How does an antibody grip a surface where charged, polar and greasy side chains sit side by side? This site on a phosphocarrier protein from Salipaludibacillus combines a glutamate-rich helix, a neighboring helix with leucines and a histidine, and a loop full of serines and prolines. Covering the greasy parts also strips water from the polar ones, which then need new partners.

The target sequence is: MKVQKVIQVKDPFSVPAILSFVHLCSQYASDVYMYKGTIAYNPKCVLGAVQVMILLKESDEVTLIAEGSDAEEALGHIEEFFLSSCSPPVLKES

The starting antibody Fv is: VH: DVQLQESGPSLVKPSQTLSLTCSVTGDSISRFSWSWIRKFPGNRLEYMGYVTRSGSTRYNPSLKSRISITRDTSKNQYYLDLNSVTTEDTATYYCANLFLDYWGQGTLVTVSA VL: DIVLTQSPATLSVTPGNSVSLSCRASQSIQSDIHWYQQKSHESPRLLIKFASFLESGIPSRFSGSGSGTDFTLSINSVETEDFGMYFCQQSKERLPTFGGGTKLEIK

Here is the predicted structure of the unmutated complex.
């Protein structure tokens, strides 16, 4: 199964956020590809992910493609990560 | 912004179904995946499972014949059902996000005759 | 399943002293370990992600180290507010597991 999503970067990524992303992608058996423009990157590789993602800015677009048996769940959770935008949802306990 | 609050009975009899609600405010539950975790007397934590944005689920194998996690996006709530409970299911139950950085306050459920 | 073994089960310390809490994984999990604090009647609070990255708002007296199977949470100059339970959690797998916890208590 192959699924694709275009995601707009909300906030620049910190190194911990990039590591969280690499970890998330690595939990799935599906092949994952991250495109910035026409250049593909493997988000399961820490060094490659850091080199690319540290340069992403607000409003940049990335295309994510997942292919494999768990591709739909993989891409869904990856998109959920980008909705959180390196900042966890702010939960104020009162 | 996002707040999670567990609700449901504090006492359940053995063999019944334990049913809990997590009410989410501050964002739509359809945008995220959501978890249930429990803490037993003696402080052992057990991850129970999650429901995804599409409504699919993944459960702890030790519970999968008894557990159901569902949601109602119109009420912005998601639910835990645990069937055929015993006194060993006495625990504090927490709702949380998928990434476990946001937790509800927890609700103690005692299973006792 | 990835089993996390925390030691000691209970650690008594006089405020002002430093402590180290251990978490050992049954197989290599690289740096996919996270640390939580839980005080009485509170929900767990995330302290450290990925072995060594301190969460925003957590005091700098907390630190984490380790990779592979052996991980350590260190608290320099323990304060009275630090007493409570500490849990490690792995995220190498989609269904995480938790360690059994270490209770930090006043000596």
């Amino acid at each position: 199964m192959k699924v694709q999503k275009v995601i707009q970067v909300k906030d620049p990524f910190s190194v911990p956020a990039i590591l969280s992303f690499v970890h998330l992608c690595s939990q799935y058996a599906s092949d994952v590809y991250m495109y910035k423009g026409t250049i593909a990157y493997n988000p399961k590789c820490v060094l490659g992910a850091v080199q690319v993602m540290i340069l992403l800015k607000e409003s940049d677009e990335v295309t994510l493609i997942a292919e494999g048996s768990d591709a739909e769940e993989a891409l869904g959770h990856i998109e959920e990560f980008f909705l959180s935008s390196c900042s966890p949802p702010v939960l104020k306990e009162s | 912004d996002v707040q999670l609050q567990e609700s449901g009975p504090s006492l359940v009899k053995p063999s019944q179904t334990l049913s809990l609600t997590c009410s989410v405010t501050g964002d739509s539950i359809s945008r995220f995946s959501w978890s249930w975790i429990r803490k037993f007397p003696g402080n052992r934590l057990e991850y129970m499972g999650y429901v995804t944005r599409s409504g699919s689920t993944r459960y702890n194998p030790s519970l999968k014949s008894r557990i159901s996690i569902t949601r109602d996006t119109s009420k912005n709530q998601y639910y835990l059902d645990l069937n055929s409970v015993t006194t060993e299911d006495t625990a504090t139950y927490y709702c949380a996000n998928l990434f476990l950085d946001y937790w509800g306050q927890g609700t103690l459920v005692t299973v006792s005759a | 399943d990835i089993v996390l073994t925390q030691s000691p089960a209970t650690l008594s310390v006089t405020p002002g002293n430093s402590v180290s809490l251990s978490c050992r994984a049954s197989q290599s999990i690289q740096s996919d370990i996270h640390w939580y604090q839980q005080k009485s009647h509170e929900s767990p609070r995330l302290l450290i992600k990925f072995a060594s990255f301190l969460e925003s708002g957590i005091p700098s007296r907390f630190s984490g180290s380790g990779s592979g199977t052996d991980f350590t949470l260190s608290i320099n100059s323990v304060e009275t507010e630090d007493f409570g339970m500490y849990f490690c959690q792995q995220s190498k797998e989609r269904l995480p597991t938790f360690g059994g916890g270490t209770k930090l208590e006043i000596k």

Every structure and outcome here comes from a computational prediction, and none has been measured in an experiment. Residues are numbered sequentially along each chain, without an antibody numbering scheme. Each round makes one or more swaps in the template, meaning the best design so far, and is judged against it.

What happens when heavy-chain F32->R puts a positive charge in CDR-H1? The design ranks about the same, and the template stays. The phenylalanine rests against target E80 and L83, whereas the arginine, in a shifted pose, only grazes E80 and S84. A nearby acid does not guarantee a salt bridge.

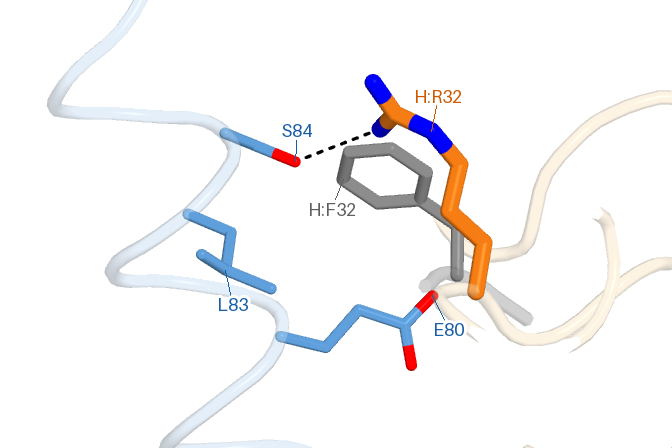
Heavy-chain F32->R, with the old side chain in gray, the new one in orange, and target E80, L83 and S84 in blue. Here and below, any dashes link polar atoms that lie close in one sampled model; the description keeps to bonds found in a majority of the models.

Does light-chain E55->M, in CDR-L2, make a difference? It ranks better and becomes the template. Neither side chain holds a steady contact with the target, so direct contacts do not explain the gain. The effect may be indirect, since the pose shifts and heavy-chain F32 now also reaches target S84.

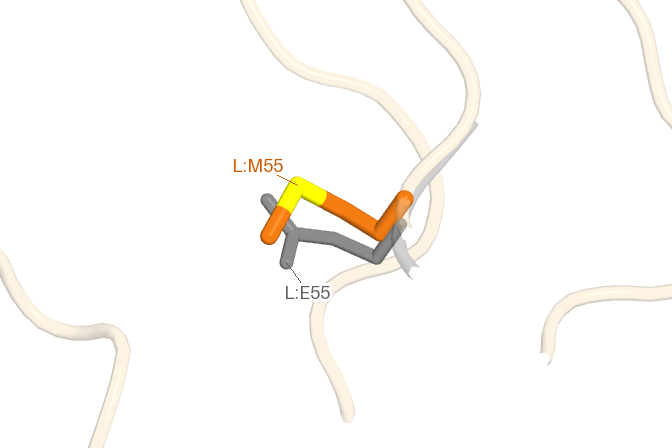
Light-chain E55->M, with no target residue near enough to draw.

How does light-chain S91->N fare in CDR-L3? It ranks far worse. The serine uses its backbone to hydrogen bond with target Q27, and with asparagine the antibody can no longer be placed reliably. Asparagine has the same backbone, so its larger side chain may be disturbing the loop's shape.

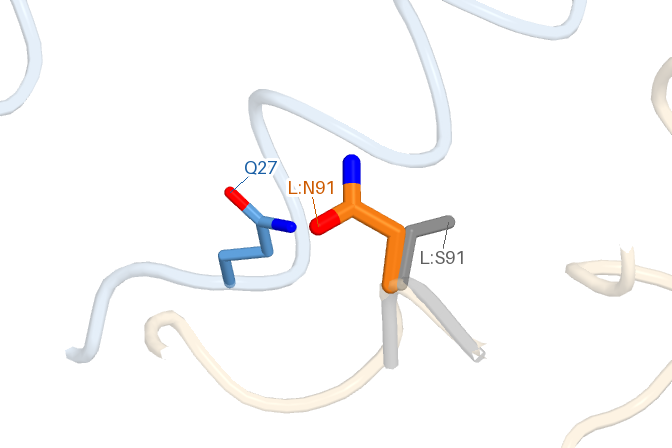
Light-chain S91->N, overlaid on the template's pose beside target Q27.

What about light-chain R94->Y, further along that loop? This swap is expected to reduce affinity sharply. The arginine lies against target Q27 and Y28 and forms salt bridges with D70 and E73. The tyrosine variant has no dependable pose, perhaps because a rigid ring fits poorly where a flexible chain lay.

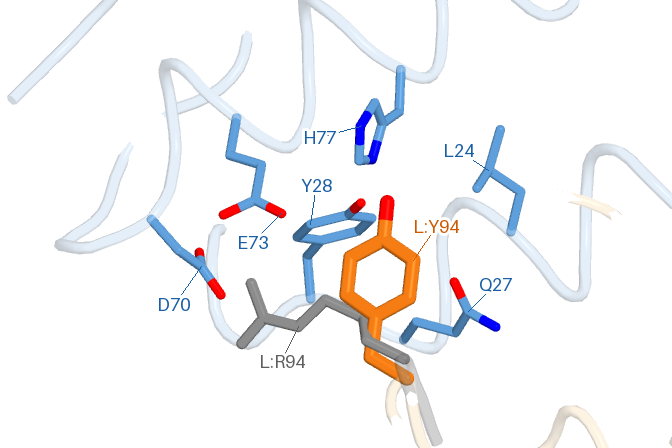
Light-chain R94->Y, overlaid on the template's pose among target Q27, Y28, D70 and E73.

What comes of combining heavy-chain Y50->F with light-chain D32->Y and K49->Q? The trio ranks far worse. In the template, heavy-chain Y50 hydrogen bonds to target E73, light-chain D32 does so to target H23, and light-chain K49 brushes target S20. The variant's placement is uncertain, and no single swap can be blamed.

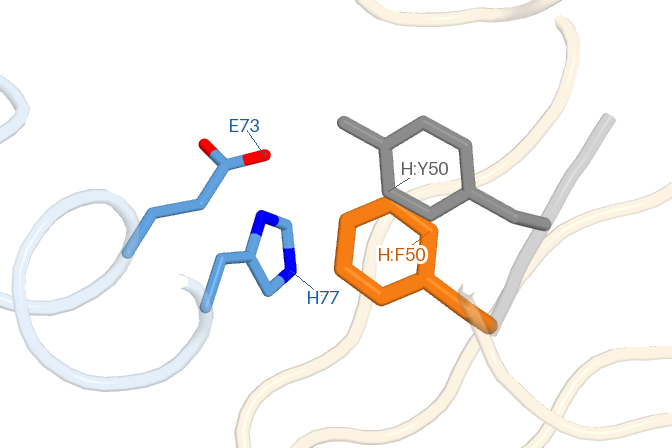
Heavy-chain Y50->F, next to target E73 and H77.

And if light-chain D32->N is made alone? The design ranks worse. This CDR-L1 aspartate touches and hydrogen bonds to target H23, while the asparagine variant yields no trustworthy pose. The two residues are nearly the same size, which suggests that charge or hydrogen-bonding pattern matters here.

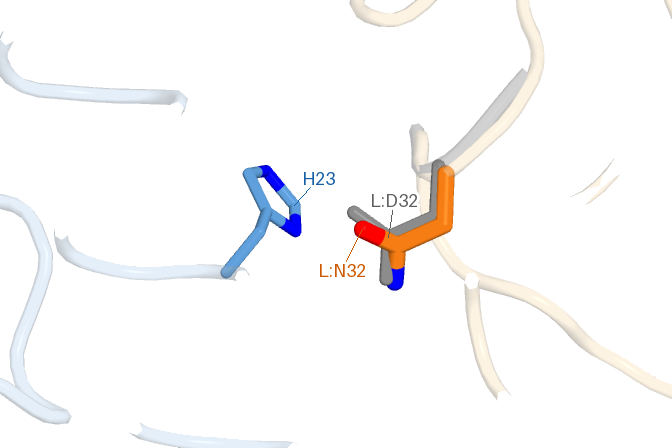
Light-chain D32->N, overlaid on the template's pose beside target H23.

How does the interface respond to heavy-chain F32->L and F99->M together with light-chain F50->L? This round is expected to reduce affinity. Heavy-chain F32 covers target E80, L83 and S84, heavy-chain F99 meets target L24 and F81, and light-chain F50 lies on target S20 and H23. Without these rings, no clear pose emerges. The replacements are still greasy, so shape may matter at one or more of the positions.

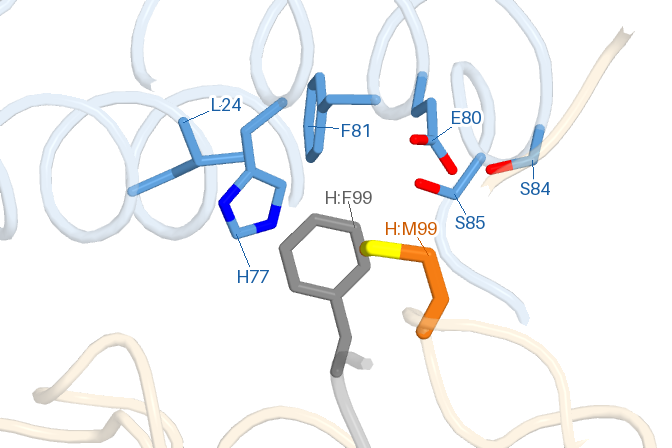
Heavy-chain F99->M, with target residues including L24, H77, E80 and F81.

What does light-chain K92->W do in CDR-L3? It ranks far better and is carried forward. The lysine hardly reaches target Q27, but the tryptophan lies against H23 and makes backbone hydrogen bonds to H23 and Q27. Its broad ring plausibly steadies the loop against the helix.

The pose shifts too. Heavy-chain F99 picks up target H77 and E80, and heavy-chain D101 gains a hydrogen bond to target S84, while heavy-chain S33 loses its bond to target H77.

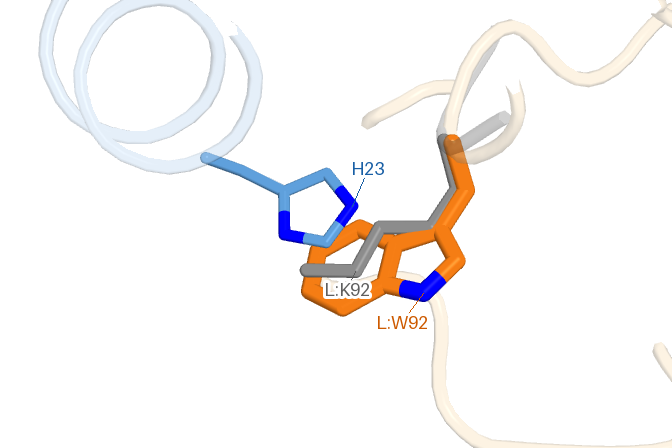
Light-chain K92->W beside target H23, with the earlier binder overlaid on the new pose.

Where does heavy-chain S33->P leave the design? It ranks far worse. This CDR-H1 serine hydrogen bonds to target E80 through both side chain and backbone, whereas proline merely leans on it. Proline has neither a hydroxyl nor a backbone NH, so the acid is probably left short of partners.

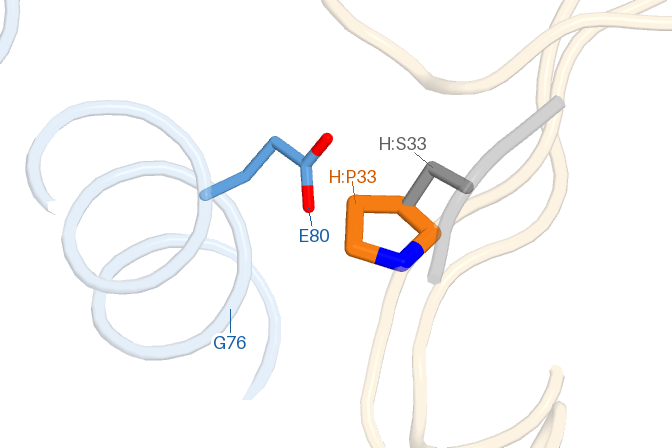
Heavy-chain S33->P, near target G76 and E80.

What follows from light-chain R94->M? The ranking is essentially unchanged, so the template keeps arginine. The salt bridge to target E73 and the hydrogen bond to the backbone of Q27 disappear, and methionine settles against L24 and H77 instead. New packing seems to offset the lost polar contacts, so loss of charge alone is unlikely to explain the tyrosine result.

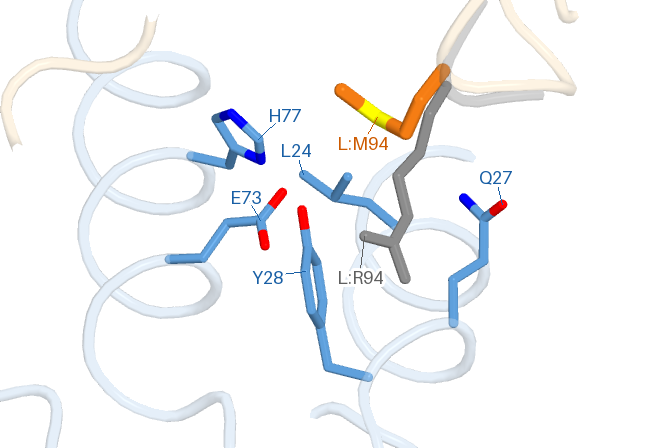
Light-chain R94->M, among target L24, Q27, Y28, E73 and H77.

How does a framework charge reversal, light-chain K49->D, play out? A large reduction in affinity is expected. In the current template the lysine hydrogen bonds to target S84, while the aspartate variant cannot be positioned with confidence. Aspartate is likely too short to span that gap, and its charge may be unwelcome near an acidic target.

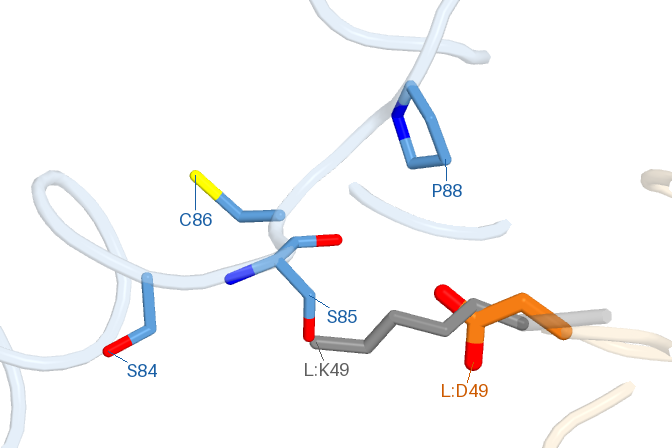
Light-chain K49->D, facing target S84, S85, C86 and P88.

What if light-chain W92->I trades the ring for a branched side chain? The result ranks far worse. Isoleucine still touches target H23 and keeps the backbone hydrogen bond to Q27, but the one to H23 is gone. The pose moves, and hydrogen bonds to target S20 and S84 are lost elsewhere. Apparently this position needs more than greasiness.

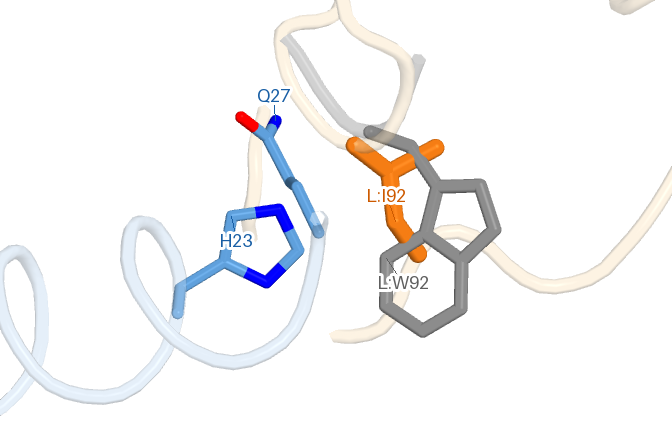
Light-chain W92->I beside target H23 and Q27, with the earlier binder overlaid on the new pose.

Does light-chain D32->Q change the picture? It ranks worse. The aspartate by now touches and hydrogen bonds to target S20, and glutamine does the same, so local contacts offer little explanation. Farther away, heavy-chain D101 and light-chain K49 lose their bonds to target S84. Both neutral amides have now fallen short, hinting at a preference for the acid.

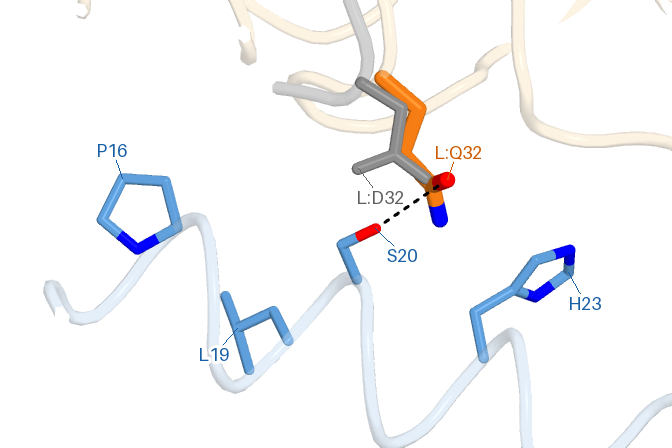
Light-chain D32->Q, with target P16, L19, S20 and H23.

What is the effect of heavy-chain L98->F in CDR-H3? It is expected to enhance affinity and joins the template. Both residues sit against target H77, but a flat ring may match the histidine better. Neighbors adjust as well: heavy-chain S33 regains its hydrogen bond to that histidine and heavy-chain Y50 comes to rest on it, as heavy-chain F99 lets go.

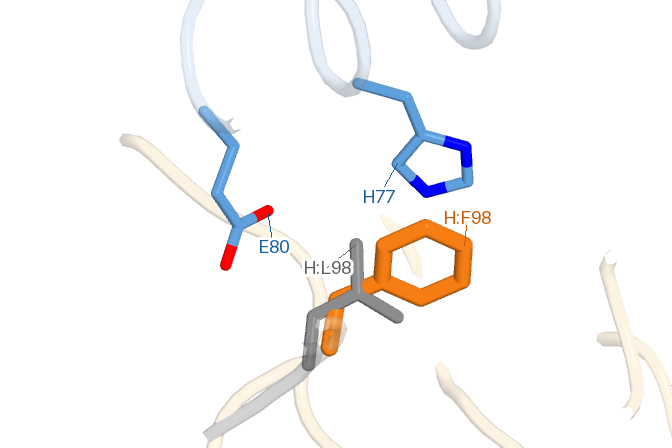
Heavy-chain L98->F, beside target H77 and E80.

How do heavy-chain F32->R and D101->N do alongside light-chain S31->F? They rank level with the template and are not kept. The new light-chain phenylalanine covers target P16 and L19, where serine only skims P16. Meanwhile, heavy-chain R32 holds target E80 but not L83, and heavy-chain N101 lacks the aspartate's hydrogen bond to target S84. Gains and losses may be cancelling.

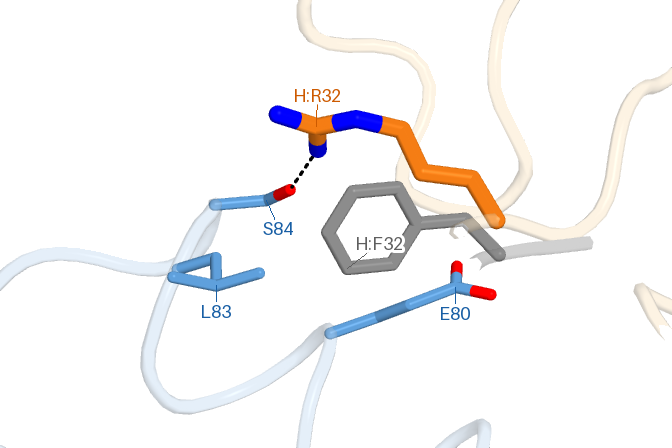
Heavy-chain F32->R, near target E80, L83 and S84.

What about heavy-chain F32->R and R53->N with light-chain S31->F? This set ranks better, and all three swaps enter the template. Light-chain F31 again covers target P16 and L19, and heavy-chain R32 again rests on target E80. In CDR-H2, heavy-chain N53 gives up the arginine's salt bridges to target E72 and E79 and makes only glancing contact.

Those salt bridges are apparently dispensable in this setting. The edge over the previous round could come from keeping heavy-chain D101, introducing heavy-chain N53, or both.

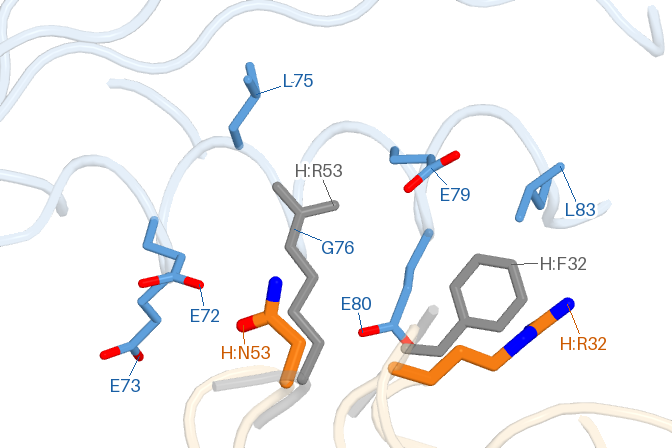
Heavy-chain R53->N and F32->R, with target residues including E72, G76, E79, E80 and L83.

How does light-chain K49->I compare? It ranks worse. The lysine now only brushes target S84 and S85, while isoleucine nestles against C86 and P88. However, heavy-chain D101 switches its hydrogen bond from target S84 to the backbone of S85. The lysine may help organize this polar corner in a way that extra packing cannot replace.

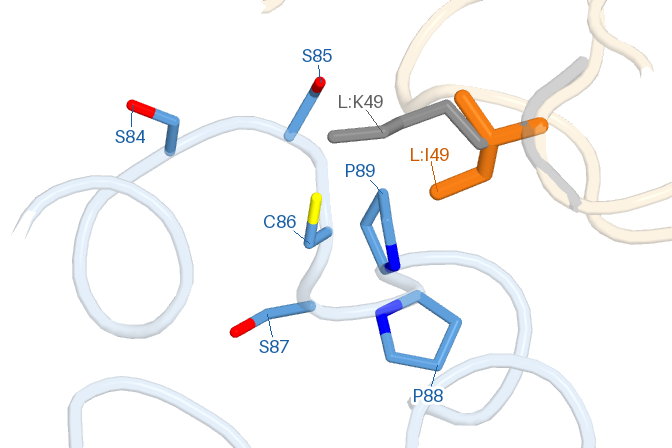
Light-chain K49->I, along the target loop from S84 to P89.

What happens with heavy-chain Y50->K plus light-chain F31->R and R94->K? The combination is expected to reduce affinity greatly, and its pose is unresolved. In the template, heavy-chain Y50 engages target E73 and H77, light-chain F31 covers target P16 and L19, and light-chain R94 contacts target Q27, Y28 and E73. Replacing fitted rings with flexible charges is a plausible cause, though the round cannot separate the swaps.

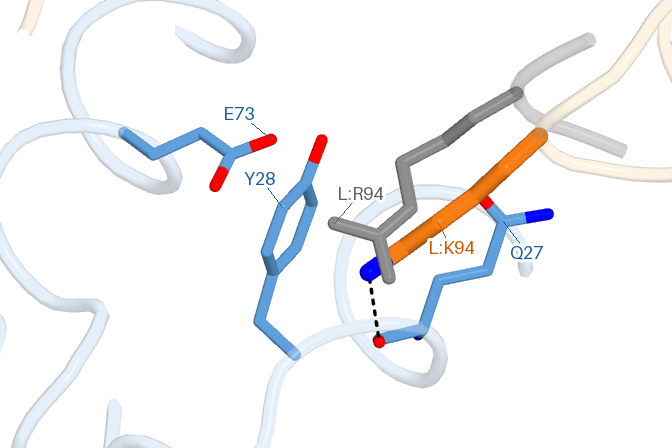
Light-chain R94->K, beside target Q27, Y28 and E73.

The best design overall carries heavy-chain F32->R, R53->N and L98->F, with light-chain S31->F, E55->M and K92->W. It ranks far better than the starting antibody, and its interface is predicted with confidence.

Its sequence is: VH: DVQLQESGPSLVKPSQTLSLTCSVTGDSISRRSWSWIRKFPGNRLEYMGYVTNSGSTRYNPSLKSRISITRDTSKNQYYLDLNSVTTEDTATYYCANFFLDYWGQGTLVTVSA VL: DIVLTQSPATLSVTPGNSVSLSCRASQSIQFDIHWYQQKSHESPRLLIKFASFLMSGIPSRFSGSGSGTDFTLSINSVETEDFGMYFCQQSWERLPTFGGGTKLEIK

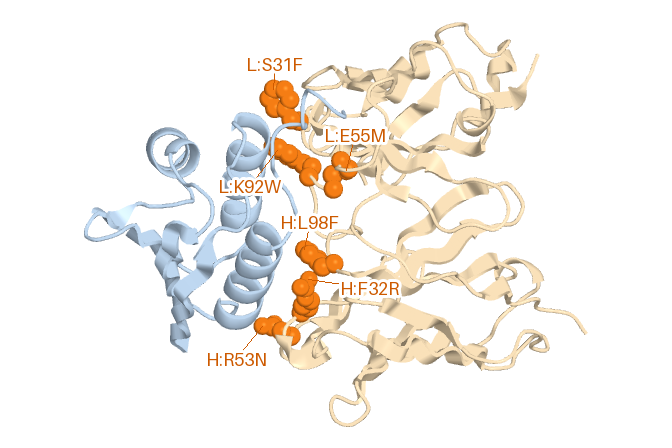
The whole final complex, with the target in pale blue, the antibody in pale orange, and side chains that differ from the start as orange spheres.

Against this target, the predictions favor aromatic rings at the histidines: light-chain W92 on target H23 and heavy-chain F98 on target H77. More rings fill out the interface, with heavy-chain F99 and light-chain F50 around target F81, and light-chain F31 and F53 around target P16, though none of these is tested alone. Away from direct contact, methionine is preferred over glutamate at light-chain position 55.

The favored designs also keep well-placed polar partners: heavy-chain S33 for target H77 and E80, heavy-chain Y50 for target E73, heavy-chain D101 for target S84, and light-chain D32 for target S20. On the light chain, position 91 prefers a small serine to asparagine, position 49 prefers lysine to aspartate or isoleucine, and position 94 accepts a long, flexible arginine or methionine but not tyrosine.

The predictions argue against proline at heavy-chain position 33, amides at light-chain position 32, and trading interface rings for aliphatic side chains. Despite the target's many glutamates, they show no reward for simply adding positive charge, and instead favor close-fitting rings supported by hydrogen bonds.